# Side-chain swaps in a minibinder against aspartate kinase

The target was aspartate kinase from Eubacteriaceae, possibly a single domain of the enzyme.

Target sequence: MTTTYMESHSVDGLTVDHKNLMISLKKVPVHSIILTRCLSELSDAGVNVDIITQTAPVKNAFDVSFIVLERDLDKVKDIVNALGEEYPEIKITINKDITRLSVSGIGMRTQSGVAAKFFQVLADNDVQILMITTSEIRISCIIKIEDTEKAVAATKAAFDLED

Starting binder: SREREMFEETLPASVGVARRRGVSEETIEEASEYVREAFPIAEELGNALQMIARAVNEFRELARRN

The predicted pose of the binder on its target:
């Protein structure tokens, strides 16, 4: 096995996962306990929280979004609705119309430009990227579920992936 | 950092999306300057990946509107 072979096949897998929800808390005051309480209560309820992002503060408030499993919807609703009643200044949304599109491959550790190519392919096909997460062997984008077919087709073509 | 390297590779590719759709070099330069100034701030706050997504989306939107 040679380094050249591994680099030639930097991406060898693509997955689509529809069983996620994107939760957003908007206008969260900086230095408040709201986010910490939200995440702690979700953890105590056994909800796995994935991909947490937040904006830079504007007017002493920020937005935060994170991913949970669709199967945890009822637990998440109970927690975030209670939080929204206690803190009426924040806005909470639950978005079910998303998918997680991921490319993977062990060769990605040693080949630059894979992420840039993936994002370029999505943008060239008018696919908005809602969230990004990465590991050494995987790049995942959260996108609108309505964009799934064109995003999958374009990504497969760009990385020479076949069924 | 790995995220900074990703940003430096992503920005030219995103500019390319807009340029291929005919977005003017002036508009591209203005958007690029904004994104380059915003990235280190986002990086310091732990939001590097979010800023990368925003940059990609900005040039996608410029391309779409043109």
């Amino acid at each position: 096995m040679t380094t050249t072979y591994m680099e030639s096949h930097s991406v060898d897998g693509l997955t689509v996962d529809h069983k996620n929800l994107m939760i957003s808390l908007k206008k969260v005051p900086v230095h408040s306990i709201i986010l910490t309480r939200c995440l702690s209560e979700l953890s105590d309820a056994g909800v796995n929280v994935d991909i947490i992002t937040q904006t830079a503060p504007v007017k002493n408030a920020f937005d935060v979004s994170f991913i949970v499993l669709e199967r945890d919807l009822d637990k998440v609703k109970d927690i975030v609705n209670a939080l929204g009643e206690e803190y009426p200044e924040i806005k909470i949304t639950i978005n079910k119309d998303i998918t997680r599109l991921s490319v993977s491959g062990i060769g990605m550790r040693t080949q630059s430009g894979v992420a840039a190519k993936f994002f370029q392919v999505l943008a060239d096909n008018d696919v908005q990227i809602l969230m990004i997460t990465t590991s050494e062997i995987r790049i995942s984008c959260i996108i609108k579920i309505e964009d799934t077919e064109k995003a999958v087709a374009a990504t497969k073509a760009a990385f020479d992936l076949e069924d | 950092s790995r995220e900074r390297e990703m940003f430096e590779e992503t920005l030219p590719a995103s500019v390319g999306v807009a340029r291929r759709r005919g977005v003017s070099e002036e508009t591209i330069e203005e958007a690029s300057e904004y994104v380059r100034e915003a990235f280190p701030i986002a990086e310091e706050l732990g939001n590097a990946l979010q800023m990368i997504a925003r940059a990609v989306n900005e040039f996608r939107e410029l391309a779409r509107r043109n």

Nothing here was measured: the structures were computed, and every statement about binding was inferred from them.

## Trial 1: Ala53 to Val

Ala53, in the binder's third helix, rested against the target's strand residue Ile132 and was swapped for Val. The variant underperformed the starting design in silico by a wide margin, and no reliable binding mode emerged. The likely reason was that this close approach left no room for two extra methyl groups.

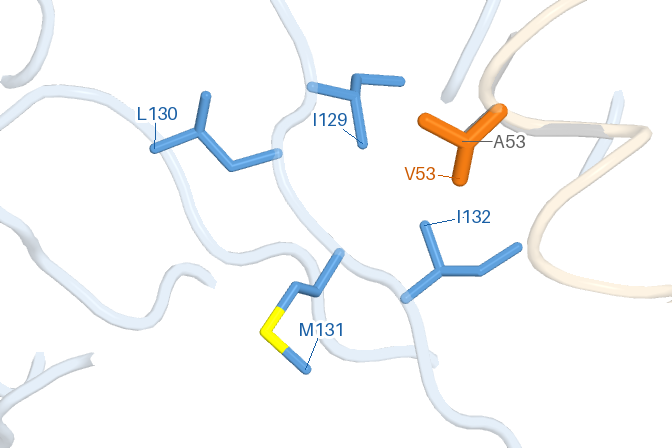
Ala53 to Val near the target's Ile129, Met131 and Ile132, with the old side chain in gray, the new one in orange and target residues in blue. Here and below, any dashes link polar atoms that lie close in one sampled model; the text goes by what most predictions agree on, which may be fewer bonds.

## Trial 2: Arg60 to Gln

Arg60, further along helix 3, lay against the target's Ala123, Asp126 and Gln128 and formed a salt bridge with Asp126. Swapping it for Gln was expected to reduce affinity.

Gln60 still touched Ala123 and Asp126, and it hydrogen-bonded to the target backbone at Val127, but a neutral amide could not keep the salt bridge. The binder's Arg21 paired with Asp126 instead and its Thr10 settled against Phe119, while its Val17, Val56 and Arg64 each lost contact with a partner. The rearrangement apparently did not make up for the arginine.

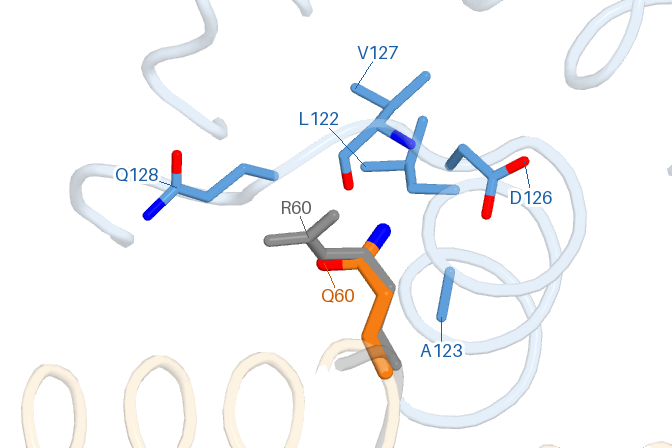
Arg60 to Gln beside the target's Ala123, Asp126, Val127 and Gln128.

## Trial 3: Thr10 to Leu

Thr10, in the binder's first helix, only grazed Ala116 and Phe119 on a target helix. With Leu in its place, the design was predicted to bind far more weakly, and its placement on the target became uncertain. Leucine reaches further than threonine and may have been too long for the gap between the helices.

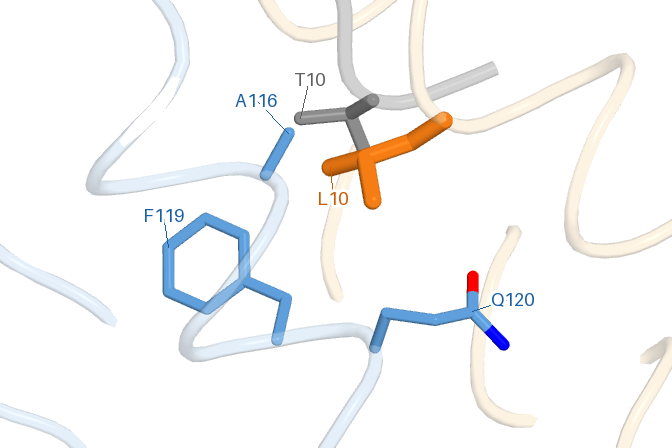
Thr10 to Leu facing the target's Ala116, Phe119 and Gln120.

## Trial 4: Arg60 to Lys

The binder's Arg60, the salt-bridge partner of the target's Asp126, was swapped for Lys. The result was a large predicted loss, with no trustworthy model of the complex. Since lysine is also positive, charge alone seemed insufficient. Arginine's longer reach and flat guanidinium group, which can donate several hydrogen bonds, probably mattered too.

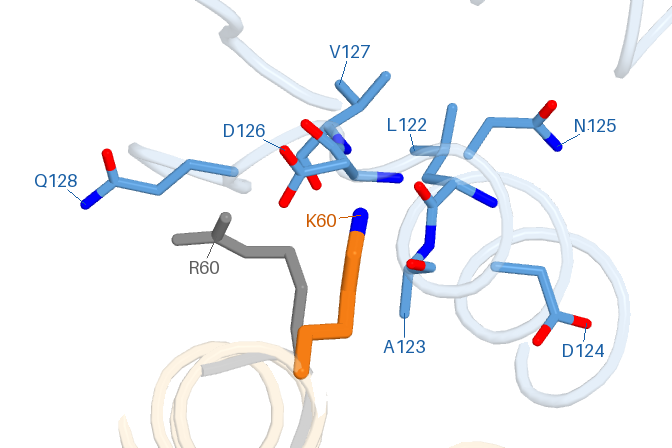
Arg60 to Lys, laid onto the earlier design's pose, near the target's Ala123, Asp126 and Gln128.

## Trial 5: Arg60 to His

Histidine next replaced the binder's Arg60 against the target's Ala123, Asp126 and Gln128. This swap was predicted to be severely damaging, and the binder could not be positioned reliably. Histidine is shorter and mostly uncharged at neutral pH. Together with Gln and Lys, it suggested that the site needed arginine's combination of length, shape and charge.

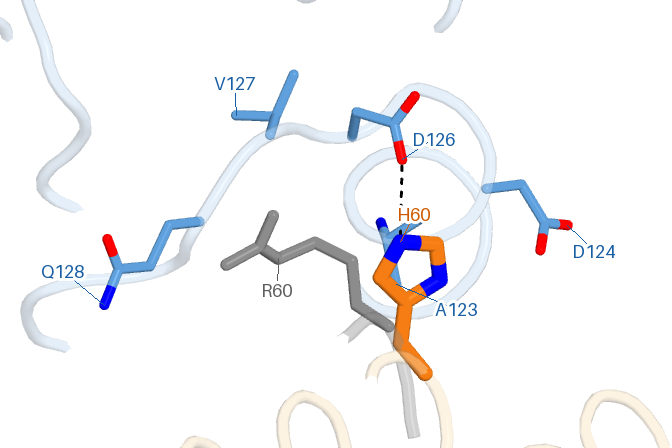
Arg60 to His alongside the target's Ala123, Asp126 and Gln128.

## Trial 6: Val56 to Thr

Val56, in binder helix 3, sat against the target's Phe119 and Ile129. It was swapped for Thr, which has nearly the same shape but a hydroxyl in place of one methyl. The variant outperformed the starting design in silico and became the incumbent, the design on which further swaps were made.

Thr56 kept both partners, and the binder's Thr10 now nestled against the target's Ala115, Ala116 and Phe119. A closer seating of helix 1 may have supplied the gain, although the contacts did not show how the hydroxyl would cause it.

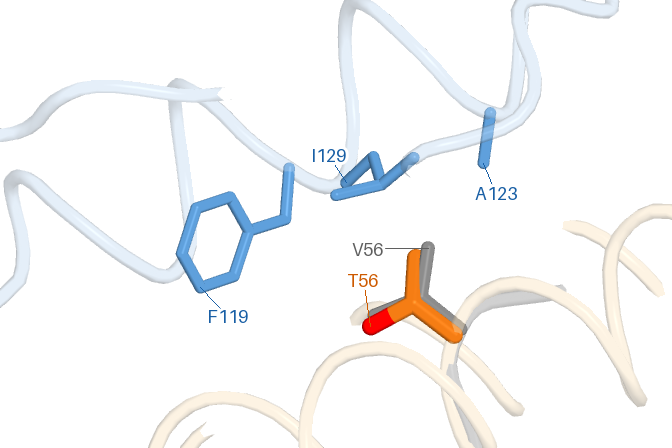
Val56 to Thr next to the target's Phe119, Ala123 and Ile129.

## Trial 7: Val17 to Asn

In the incumbent, Val17 of helix 1 leaned on the target's Gln120, Ala123 and Asp124. Its replacement by Asn was expected to reduce affinity sharply.

Asn17 merely brushed Gln120 and Asp124. The binder's Arg20 lost its salt bridge to Asp124, its Thr10 left Ala115 and its Thr56 left Phe119. New interactions from binder residues Ser14, Leu49 and Arg64 did not compensate. A polar amide was probably a poor substitute for valine's compact, nonpolar surface.

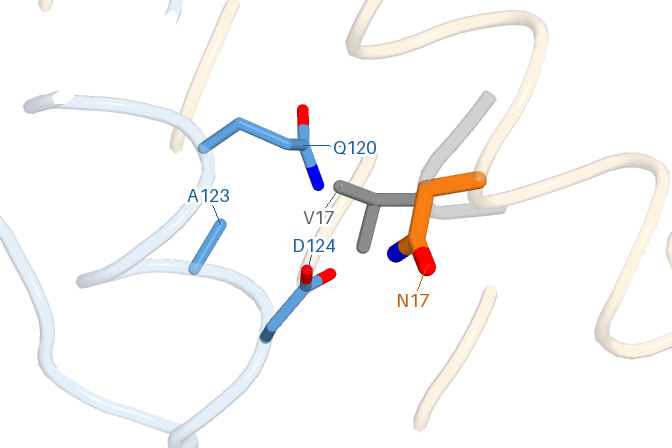
Val17 to Asn opposite the target's Gln120, Ala123 and Asp124.

## Trial 8: Arg2 to His

Arg2, at the start of binder helix 1, touched the target's loop residue Glu136 and was swapped for His. The variant fell far short of the incumbent in silico. His2 made no persistent contact with the target. Losing a positive side chain near a glutamate may have contributed, but so small a change in contacts did not explain so large a drop.

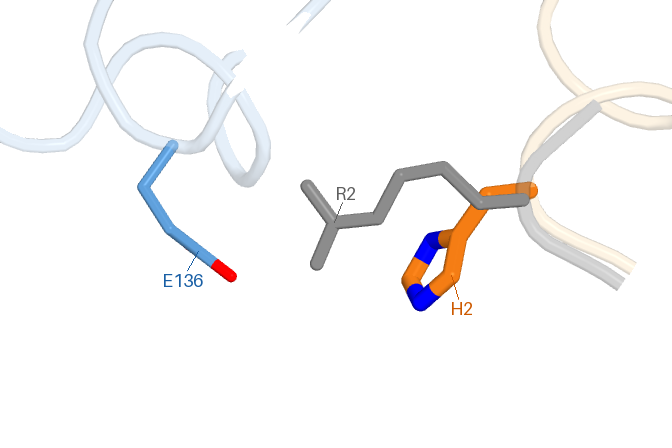
Arg2 to His, shown with the target's Glu136.

## Trial 9: Leu45 to Ile

Leu45, in the binder's second helix, met the target's loop residue Ala56. Swapping it for its isomer Ile brought a steep predicted loss and left the binding mode unresolved. Isoleucine branches nearer the backbone, which might have disturbed either this contact or the binder's own helix packing.

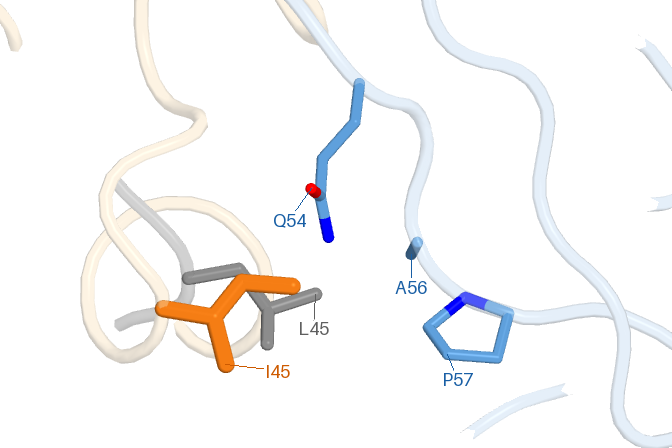
Leu45 to Ile near the target's Gln54, Ala56 and Pro57.

## Trial 10: Asn57 to Lys

Asn57, in binder helix 3, hydrogen-bonded to the target backbone at Ile129. The Lys variant was predicted to bind much more weakly, and no dependable docked structure was obtained. A backbone partner demands precise geometry, which a short amide can supply and a long, flexible lysine probably could not.

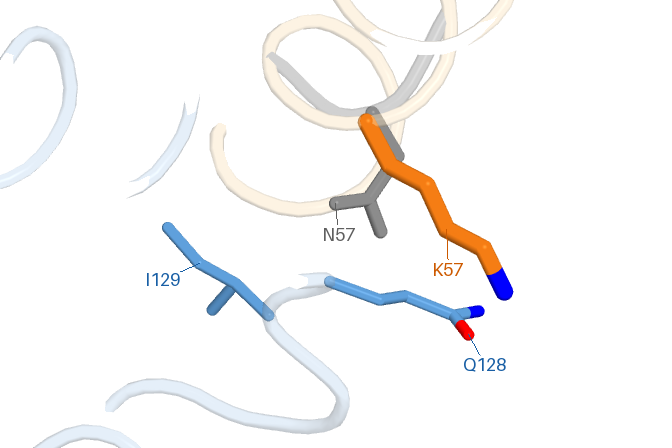
Asn57 to Lys, laid onto the earlier design's pose, beside the target's Gln128 and Ile129.

## Trial 11: Asn47 to Trp

Asn47, at the start of binder helix 3, hydrogen-bonded to the target backbone at Gln54. Swapping it for Trp was predicted to be highly damaging, leaving the binder's position in doubt. The bulky indole probably both broke that bond and crowded the target loop.

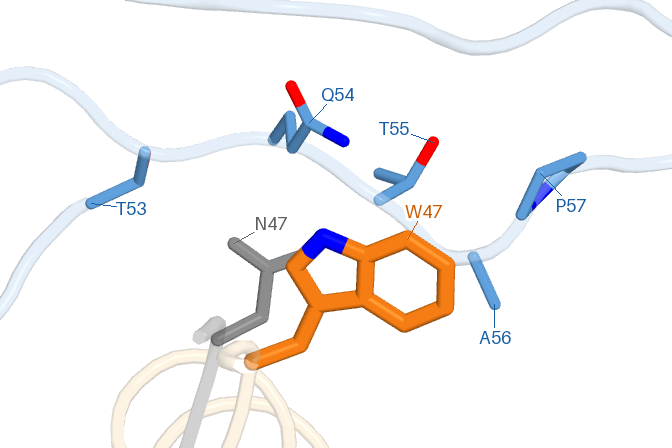
Asn47 to Trp by the target loop from Thr53 to Pro57.

## Trial 12: Val17 to Ile

The binder's Val17, lying against the target's Gln120, Ala123 and Asp124, was lengthened by one carbon to Ile. The variant badly underperformed the incumbent in silico.

Ile17 kept the same neighbours, and the binder's Leu49 picked up Thr133. However, its Thr10 lost Ala115, and its Thr56 lost both Phe119 and Ile129. The extra bulk may have propped the binder away from the target. Taken with the Asn result, this suggested that position 17 needed valine's size as well as its nonpolar character.

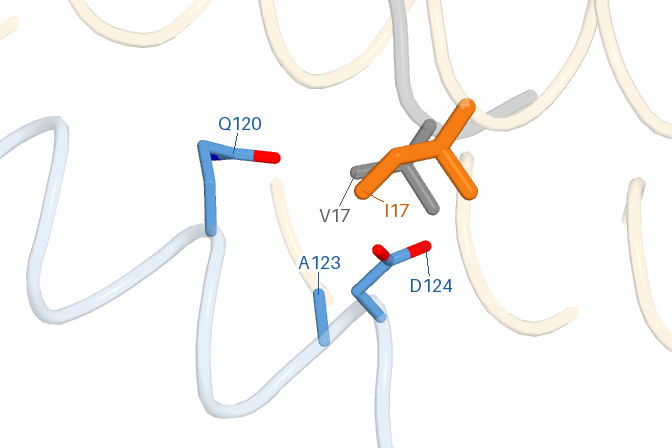
Val17 to Ile opposite the target's Gln120, Ala123 and Asp124.

## Trial 13: Thr10 to Ser

The incumbent's Thr10 was in contact with the target's Ala115, Ala116 and Phe119. Swapping it for Ser, which removed its methyl group, was expected to reduce affinity greatly. Ser10 retained only Ala116, and the binder's Val17 slipped off Gln120. The methyl had apparently filled useful space against this nonpolar patch.

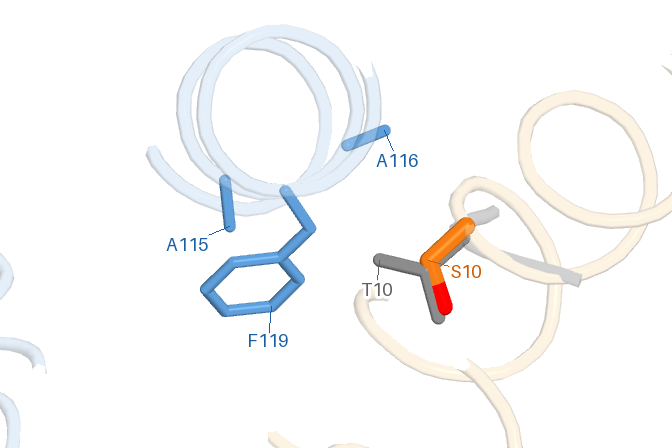
Thr10 to Ser facing the target's Ala115, Ala116 and Phe119.

## Trial 14: Thr10 to Val

The binder's Thr10, still against the target's Ala115, Ala116 and Phe119, was swapped for Val, exchanging its hydroxyl for a methyl. This variant was predicted to bind more tightly and became the incumbent, carrying Thr56 with it.

Val10 held the same partners, although the binder's Glu9 lost its hydrogen bond to the Gly113 backbone. Valine probably suited the patch by preserving threonine's shape without burying a polar group. Ser appeared too small and Leu, tested on the starting design, too long.

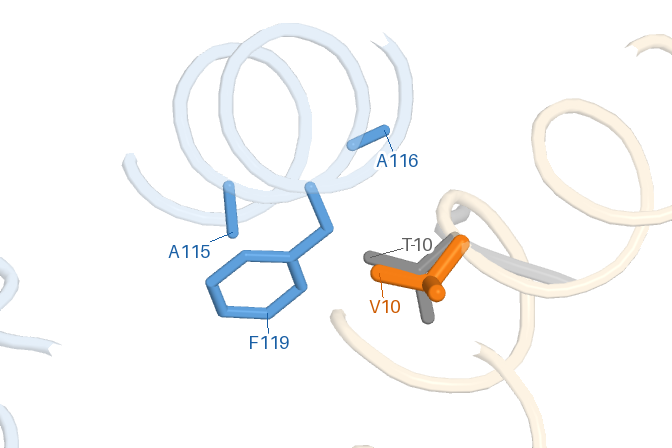
Thr10 to Val facing the target's Ala115, Ala116 and Phe119.

## Trial 15: Ser14 to Val

Ser14, one turn further along binder helix 1, had no lasting contact with the target. Swapping it for Val gave a predicted gain, and the new incumbent carried Val14 alongside Val10 and Thr56. Val14 lightly touched the target's Phe119 and Gln120. It may have extended the nonpolar surface between the binder's Val10 and Val17, though such faint contacts were only a partial explanation.

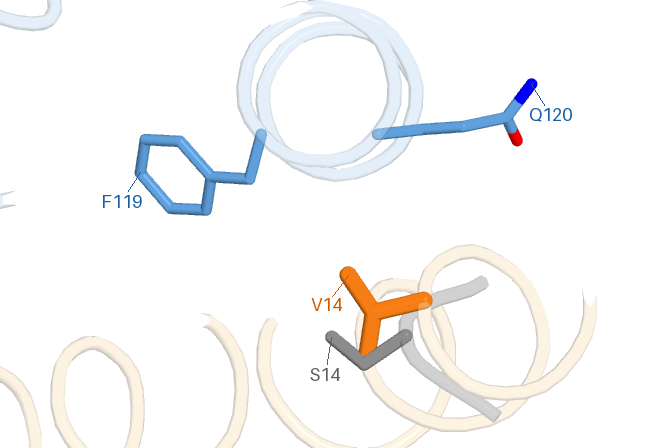
Ser14 to Val near the target's Phe119 and Gln120.

## Trial 16: Arg2 to Asn

By now the binder's Arg2 only skimmed the target's Ser112 and Glu136. Its replacement by Asn was predicted to be tolerated, performing about level with the incumbent, which was kept. Asn2 retained a glancing contact with Ser112. Arginine therefore seemed dispensable in this design. Histidine had been tested when Arg2 sat more firmly against Glu136, so the different outcomes could reflect either the background or the substitute.

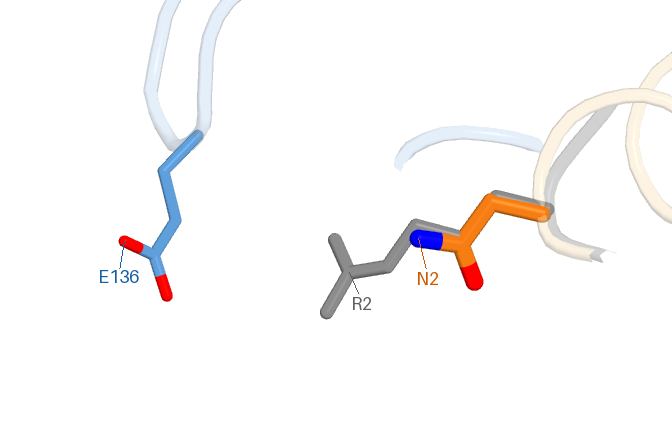
Arg2 to Asn, shown with the target's Glu136.

## Trial 17: Met6 to Asn

Met6, in binder helix 1, lay across the target's Gln111 and Ala115, and its backbone hydrogen-bonded to Ser112. Swapping it for Asn produced a large predicted loss.

Asn6 kept only Ala115. The binder's Glu9 gained hydrogen bonds to Ser112 and the Gly113 backbone, but its Asn47 lost the bond to Gln54 and its Ala53 left Ile132. The short, polar side chain probably could not cover the surface that methionine had, and the disturbance appeared to spread to helix 3.

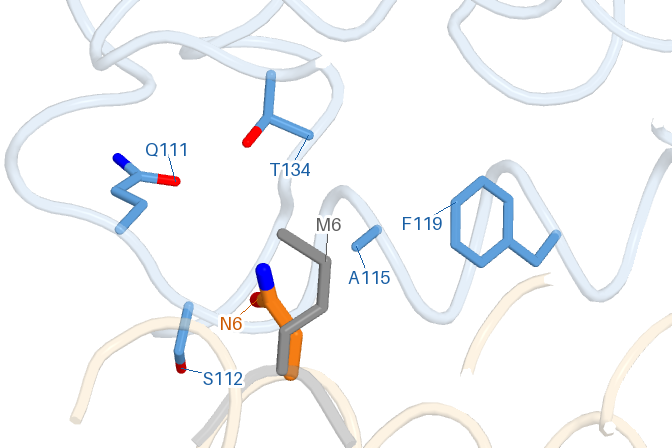
Met6 to Asn among the target's Gln111, Ser112, Ala115 and Phe119.

## The final design

The best design was the incumbent from trial 15, which combined Val56 to Thr, Thr10 to Val and Ser14 to Val. It far outperformed the starting design in silico, and its interface was modelled with confidence.

Final binder: SREREMFEEVLPAVVGVARRRGVSEETIEEASEYVREAFPIAEELGNALQMIARATNEFRELARRN

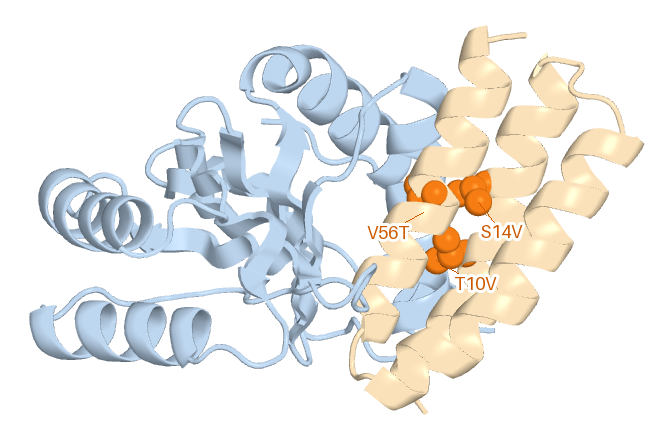
The final complex, with the target in pale blue, the binder in pale orange and the side chains that differ from the start as orange spheres.

## What this target wants from a binder

The predictions favored closely fitted side chains against the target helix around Phe119. On binder helix 1, that meant a long, nonpolar Met at position 6 and compact Val at 10, 14 and 17. On helix 3, they favored small Ala53 against the target's Ile129 and Ile132, and Thr56 against Phe119 and Ile129. The binder's Leu49 and Ile52 also lined this surface but were not varied.

Around that core, the predictions favored Asn47 and Asn57 for hydrogen bonds to the target backbone, Leu45 near the target's Ala56, and Arg60 for the salt bridge to Asp126. The binder's Arg20 paired with Asp124, though it went untested, and position 2 accepted Asn in the final background.

The changes to avoid, by these predictions, were extra bulk at binder positions 10, 17, 47 and 53, short polar residues at 6, 10 and 17, Ile at 45, Lys at 57 and the replacement of Arg60. His at position 2 also fared poorly. Even Arg to Lys, Leu to Ile and Val to Ile brought large predicted losses, so exact shape appeared to matter as much as chemical class.